The target was the putative beta-lactamase-inhibitor-like PepSY-like domain-containing protein.

Target sequence: MKKLVFLLVAVASVSFANAQKVSEKEVPAVVKSALQKSHSNAKDLKWEKEKSNYEAGFEVGETDYSVLIDASGKILETEMEIKINKLPANAKAYVAKHYAGQKIKEAAKITDSKGVVTYEAEVKGKDLIFDNSGKFLKEVKD

Starting binder sequence: GLEGSEGESEEEEEELEELESMLATFVVVLTEARREIESGAASPEEAIMTALRSMYNVYAEAQQ

Predicted complex (target, then binder):
């Protein structure tokens, strides 16, 4: 469930209610091929479907990944779990000031299809999104 | 010892990275407090108390 929360923040907050587990055989071949080409060493691979998109959750080494792929096999977003100390200092300072008393539970680096990087910090009931420089962009309710 | 690349070495590197990240965050907090005081966005007392609270929250989180 937490792996899905990471990706759902990157796509849209409402996608939590619409994500459905799917078996590998229900995933189009072009989508599976796209994932294999980009992450051939994925393990513990699990698939979910969100409307017309497919989300792959997996591990590489000890690092959790989530990849959102459209039905044509285009990778829309890649979410990589990171250690909290790898968040930009501006992002950590923002959380400490505006979400006092709340621990950052998890952090992720998100790269979209255009190569734009954002960061996500999960606090209780919310996912906080920051741009590449650590500037706060938005809060998304869990 | 001189044994090199055991798990203890990786743990020491991780502790240093955490310390450096925490200190970098403190610098950001203090820089913001100074800017708020200089711009008049907060009284010196308000800005200092906010900075202290923020740095404590950062430190306390790192202890868990």

Every structure and effect described here came from computational prediction, not measurement.

With V29W, in the binder's first helix, the predicted affinity for the target fell. V29 had rested against the target's A93, and the tryptophan variant could not be placed reliably. A small valine facing an alanine suggests a close fit, with little room for an indole ring. The starting binder remained the parent sequence, the best so far and the base for the next mutation.

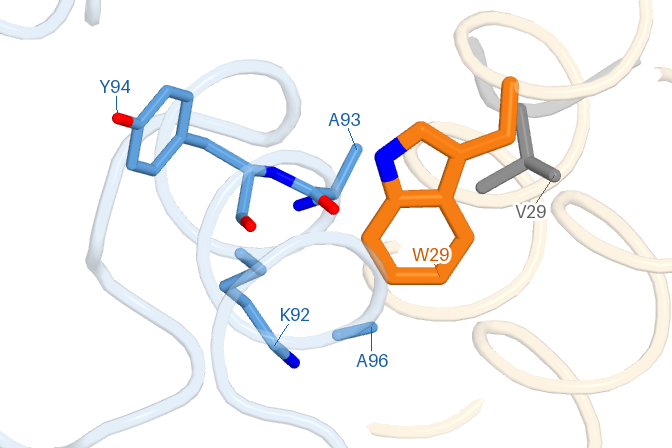
V29W laid onto the earlier design's pose, with the old side chain gray, the new one orange and target residues K92, A93, Y94 and A96 blue. Dashes in these pictures mark polar contacts in a single prediction; the text follows the consensus of the predictions, so the two can differ.

For the E18P variant, the computed binding affinity declined. E18, in the first helix, had formed a hydrogen bond with the target's N85, and no convincing complex emerged after the change. Proline cannot make that side-chain bond and tends to disrupt helices, so either effect could have been responsible.

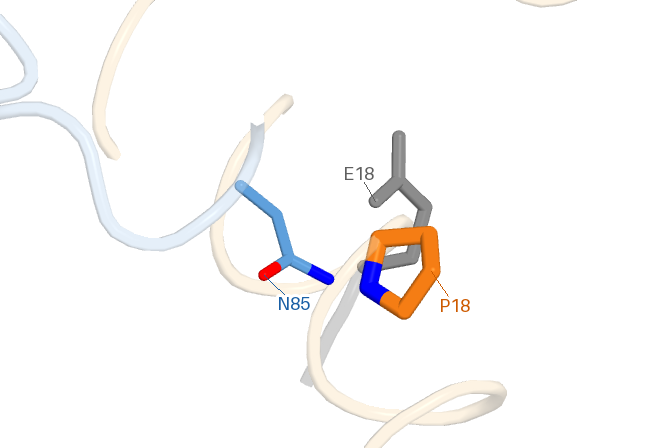
E18P beside the target's N85.

Adding E17H to the binder was predicted to make binding weaker. This first-helix glutamate had formed a salt bridge with the target's K86, whereas the variant had no dependable binding position. Histidine carries no negative charge, which probably made it a poorer partner for the lysine.

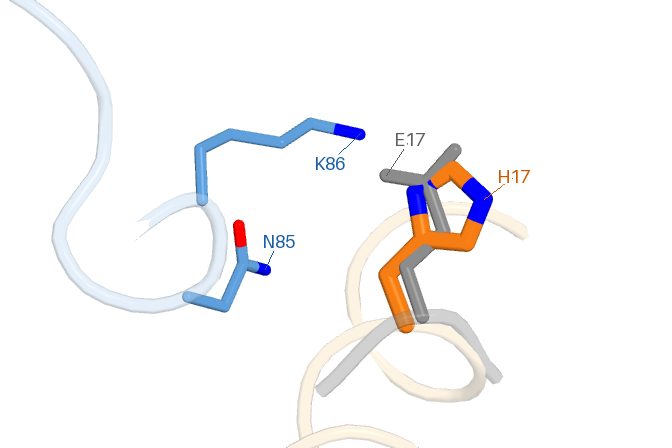
E17H with target residues N85 and K86.

Modelled binding after E17Y/T50P/Q64Y deteriorated. In the parent sequence, E17 paired with the target's K86, T50 in the second helix lay against the target's K97, and Q64 at the tail touched the target's K103. The new contacts were uncertain. A lost charge pair and a proline within a helix were both plausible causes, but their effects could not be separated.

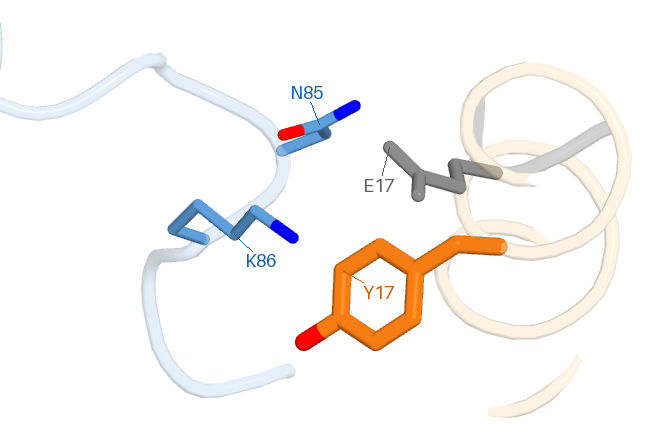
E17Y, one of the three mutations, near target residues N85 and K86.

Calculations indicated that T50I was roughly neutral toward complex formation. Isoleucine leaned on the target's K97 just as threonine had, suggesting that this contact did not need the threonine hydroxyl. The parent sequence stayed as it was.

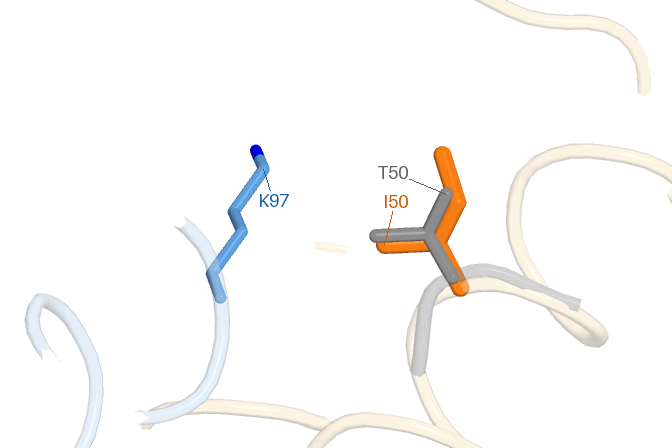
T50I next to the target's K97.

With S21H, the binder's expected affinity dropped. From the first helix, S21 had nestled against the target's N85 and made hydrogen bonds to that residue's backbone and to the target's K92. The histidine variant gave no trustworthy arrangement, perhaps because its ring was too large to reproduce those short-range bonds.

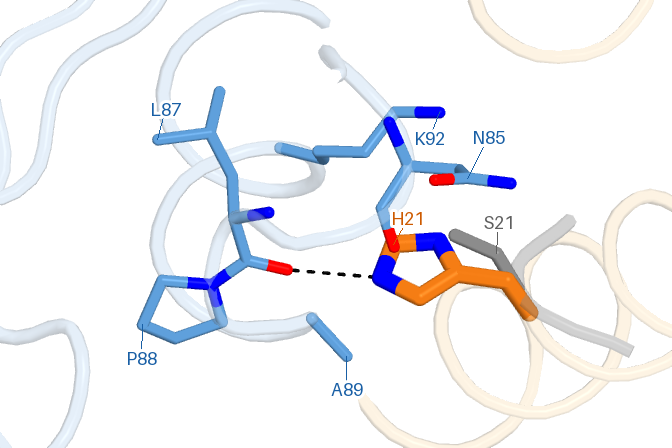
S21H among target residues N85, L87, P88, A89 and K92.

For the S21G variant, predicted affinity also declined, and the binder's placement was again unclear. Crowding could not explain this one, since glycine removes the hydroxyl and makes a helix more flexible. Together, the two designs suggested that position 21 needed a side chain both small and able to form hydrogen bonds.

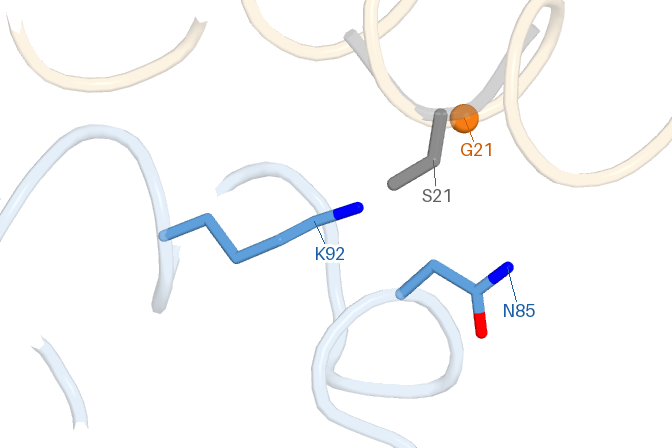
S21G with the target's N85 and K92.

Introducing E17D/E18L/A24M into the first helix was expected to weaken binding. E17 and E18 had engaged the target's K86 and N85, respectively, while A24 only grazed its A89. Aspartate has a shorter reach, leucine offers no side-chain hydrogen bond, and methionine adds bulk. With three changes and no reliable complex to inspect, no single mutation could be blamed.

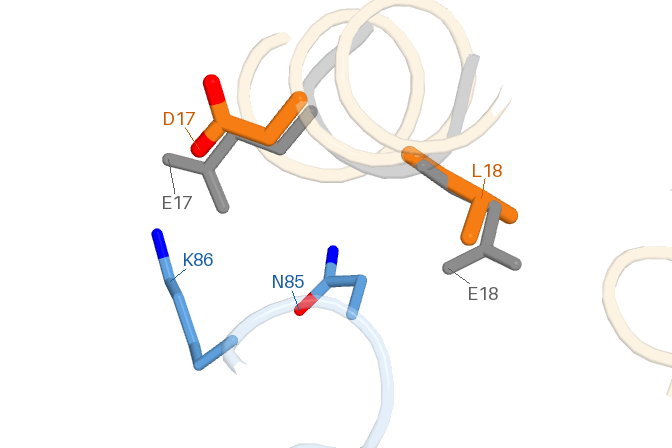
E17D and E18L near target residues N85 and K86.

Binding after S54E deteriorated in the prediction. S54, in the second helix, had only brushed the target's A96 and K97. A glutamate might seem a natural partner for that lysine, but the variant settled into no clear binding mode. The space may have been too tight for a longer, charged side chain.

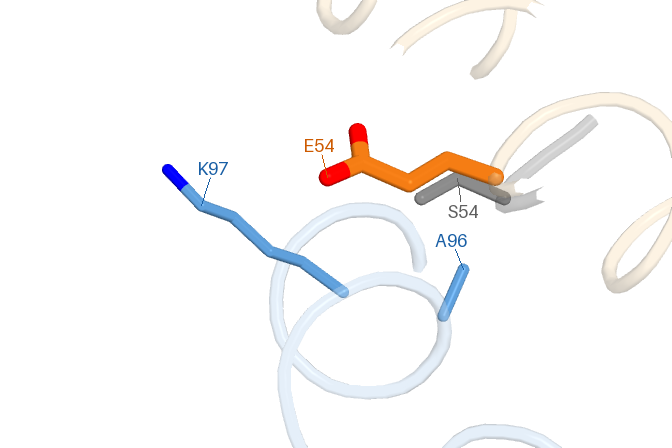
S54E beside the target's A96 and K97.

Calculations indicated that E61Q strongly favored complex formation. Near the end of the second helix, E61 had lain against the target's K103 and formed a hydrogen bond with the backbone of its I104. Glutamine kept a bond to that backbone and packed against I104 itself, while the binder's Q64 gained a hydrogen bond to the target's K103. A neutral amide can both donate and accept hydrogen bonds, and it was probably easier than a charged group to tuck beside a hydrophobic residue. This design became the parent sequence.

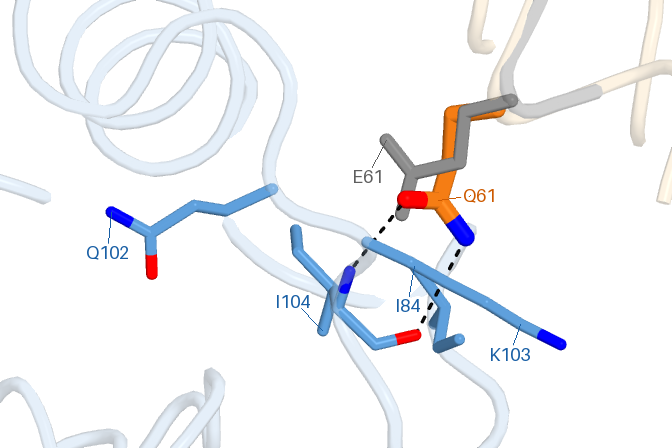
E61Q with target residues I84, Q102, K103 and I104.

With S54Y added to the new parent sequence, predicted affinity fell sharply. Serine had by now come to rest on the target's A96, but tyrosine lay against its K97 instead. That lysine lost its salt bridge with the binder's E36 and its contact with the binder's T50. The binder's Q61 also lost its bond to the target's I104 backbone and picked up a contact with A96. The ring seemed to shift the interface, reinforcing the idea that position 54 had little spare room.

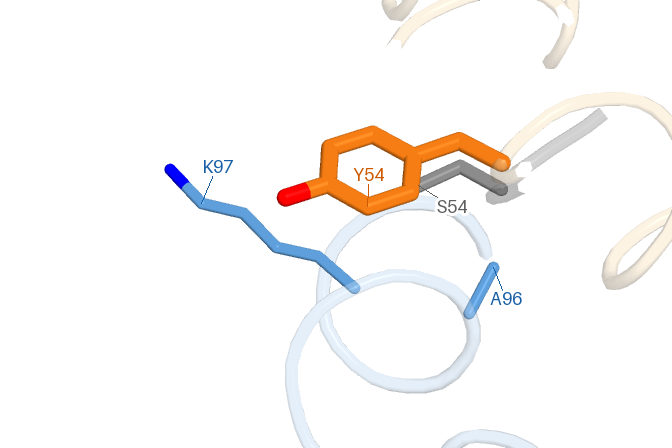
S54Y near the target's A96 and K97.

For the E14D/T50I/N57A variant, the computed affinity improved. In the first helix, E14 had made only glancing contact with the target's K83 in this parent sequence, and aspartate formed a salt bridge there. I50 preserved the contact with the target's K97. In the second helix, A57 still touched the target's A96, but gave up asparagine's bond to that backbone and its contact with the target's A100. Elsewhere, the binder's T25 gained a hydrogen bond to the target's K92.

The firmer charge pair or alanine's preference for helices may have helped. Only T50I had been tried alone, with little effect in an earlier background, so the credit belonged to the set. All three mutations joined E61Q in the parent sequence.

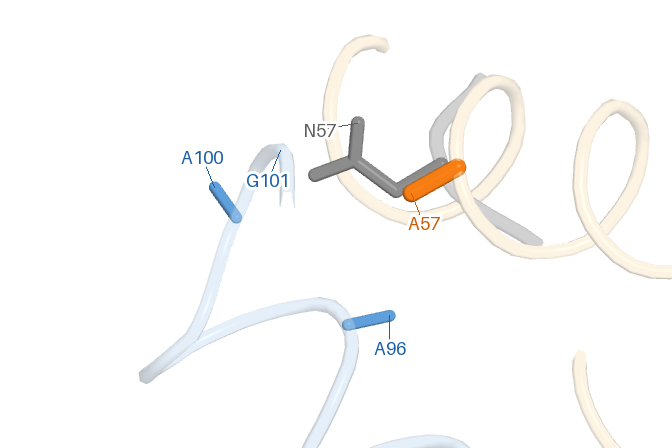
N57A, one of the three mutations, with target residues A96, A100 and G101.

Adding E32P/I50V/R53K was predicted to make binding much weaker. The binder's I50 had pressed on the target's K97, while E32 in the first helix and R53 in the second only skimmed the target's K97 and A100, respectively. The variant's position on the target was unresolved. A helix-breaking proline was the likeliest suspect beside two conservative swaps, though it was not tested alone.

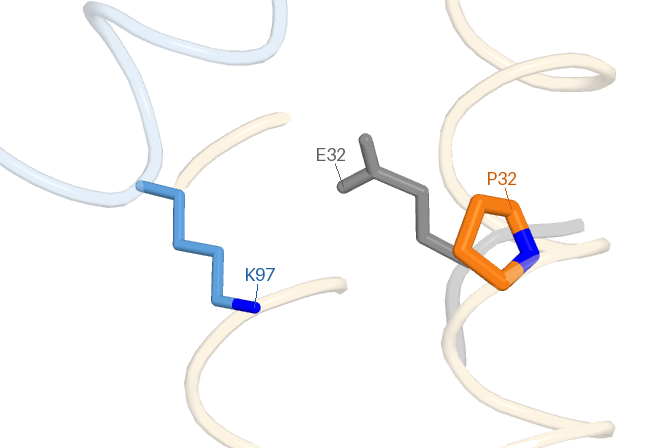
E32P laid onto the earlier design's pose, near the target's K97.

Modelled binding after V28N deteriorated greatly. From the first helix, valine had covered the target's A89, N90 and A93, and asparagine kept only the first two. The binder's Q61 also lost a contact with the target's I84, and a new hydrogen bond from the binder's R53 to the target's K97 backbone did not compensate. A polar amide probably suited this alanine-rich patch less well than valine's methyl groups.

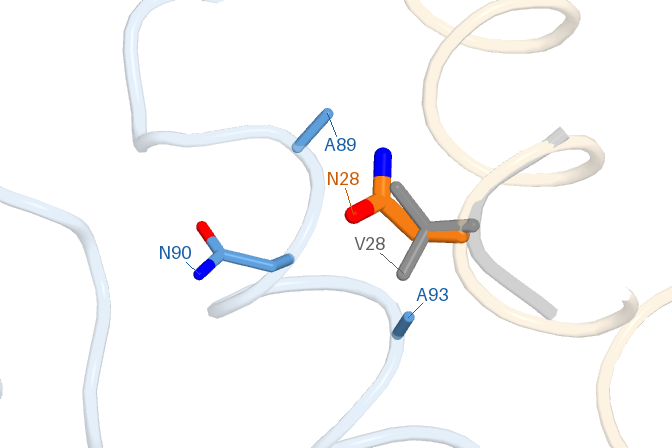
V28N against target residues A89, N90 and A93.

Calculations indicated that E45R made little difference to complex formation. Neither residue at this second-helix position made lasting contact with the target, which may explain why reversing the charge was tolerated. The hydrogen bond between the binder's T25 and the target's K92 disappeared without evident cost. The mutation was not kept.

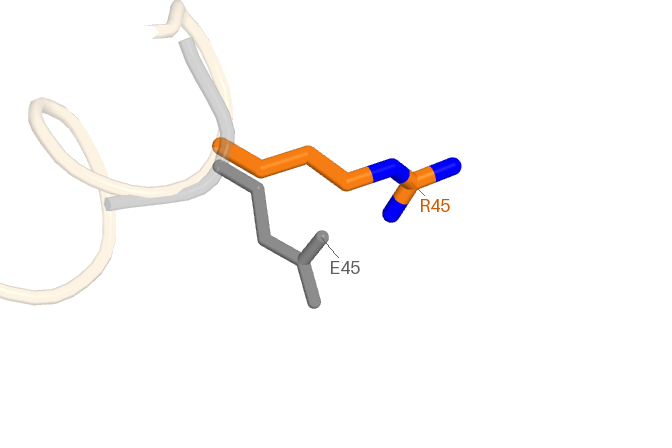
E45R, with no target residue close enough to be drawn.

With E17P/E18K/E32H, all in the first helix, the expected affinity fell steeply. E17 had paired with the target's K86, E18 had bonded to its N85, and E32 had lightly touched its K97. No credible complex was found for the variant. Removing three negative charges and adding a positive one likely suited this lysine-rich surface poorly, and the proline may also have distorted the helix.

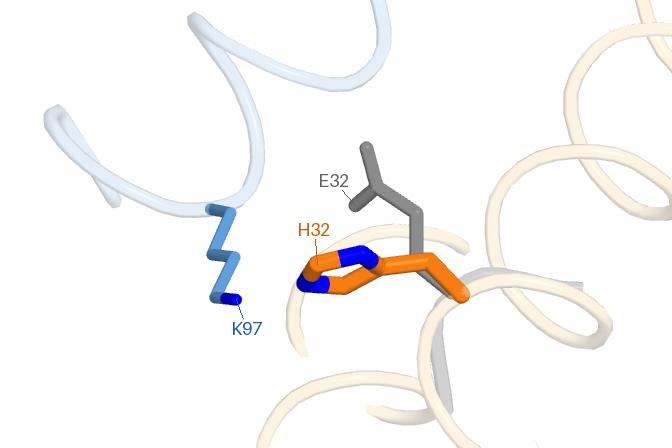
E32H laid onto the earlier design's pose, beside the target's K97.

For the L2K variant, predicted affinity held steady. Position 2 sat in the binder's opening loop, where neither leucine nor lysine engaged the target consistently, so there was probably little to gain or lose. The parent sequence was retained.

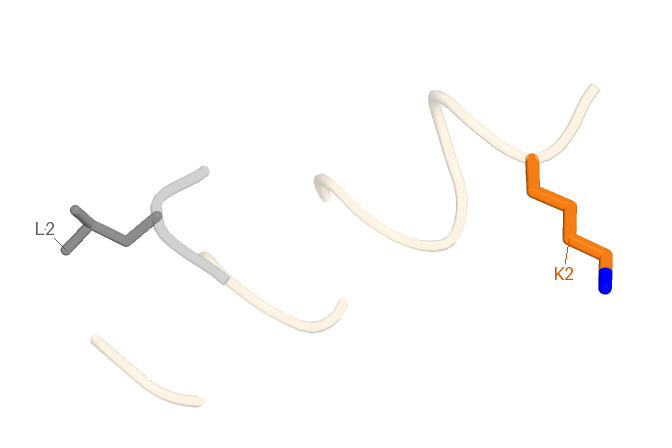
L2K, with the old binder laid onto the new pose and no target residue near enough to show.

The best design overall was E14D/T50I/N57A/E61Q, with a confidently modelled interface and far better predicted binding than the start.

Final binder sequence: GLEGSEGESEEEEDELEELESMLATFVVVLTEARREIESGAASPEEAIMIALRSMYAVYAQAQQ

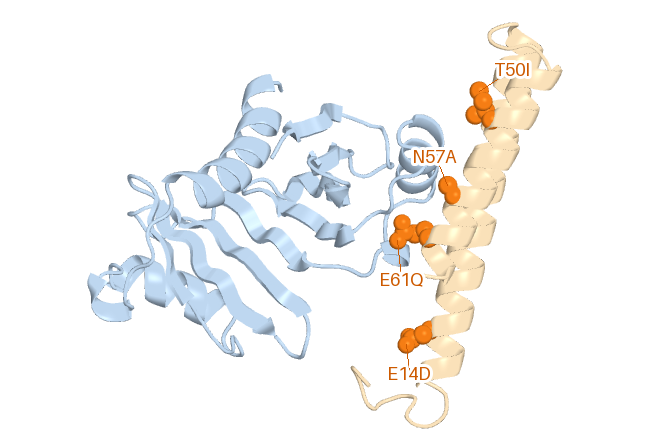
The whole final complex, with the target pale blue, the binder pale orange and the side chains changed by E14D/T50I/N57A/E61Q as orange spheres.

The predictions favored a binder that met the target's lysines with acidic side chains: D14 for K83, E17 for K86 and E36 for K97. Between them, the binder's E18 and small, polar S21 bonded to the target's N85, and S21 and T25 bonded to its K92. Compact hydrophobic residues, V28 and V29, suited the target's patch around A89 and A93.

On the second helix, the predictions accepted threonine or isoleucine at position 50, and the best design faced the target's A96 with the small S54 and A57. The clearest single gain came from a neutral glutamine at position 61, against the target's I104 and its backbone, with the binder's Q64 reaching the neighboring K103.

The predictions disfavored large side chains at binder positions 21, 29 and 54, glycine at 21 and a polar amide at 28. Every design that replaced E17 or E18, or put a proline into a helix, also fared worse, while mutations away from the interface, at positions 2 and 45, offered no predicted benefit.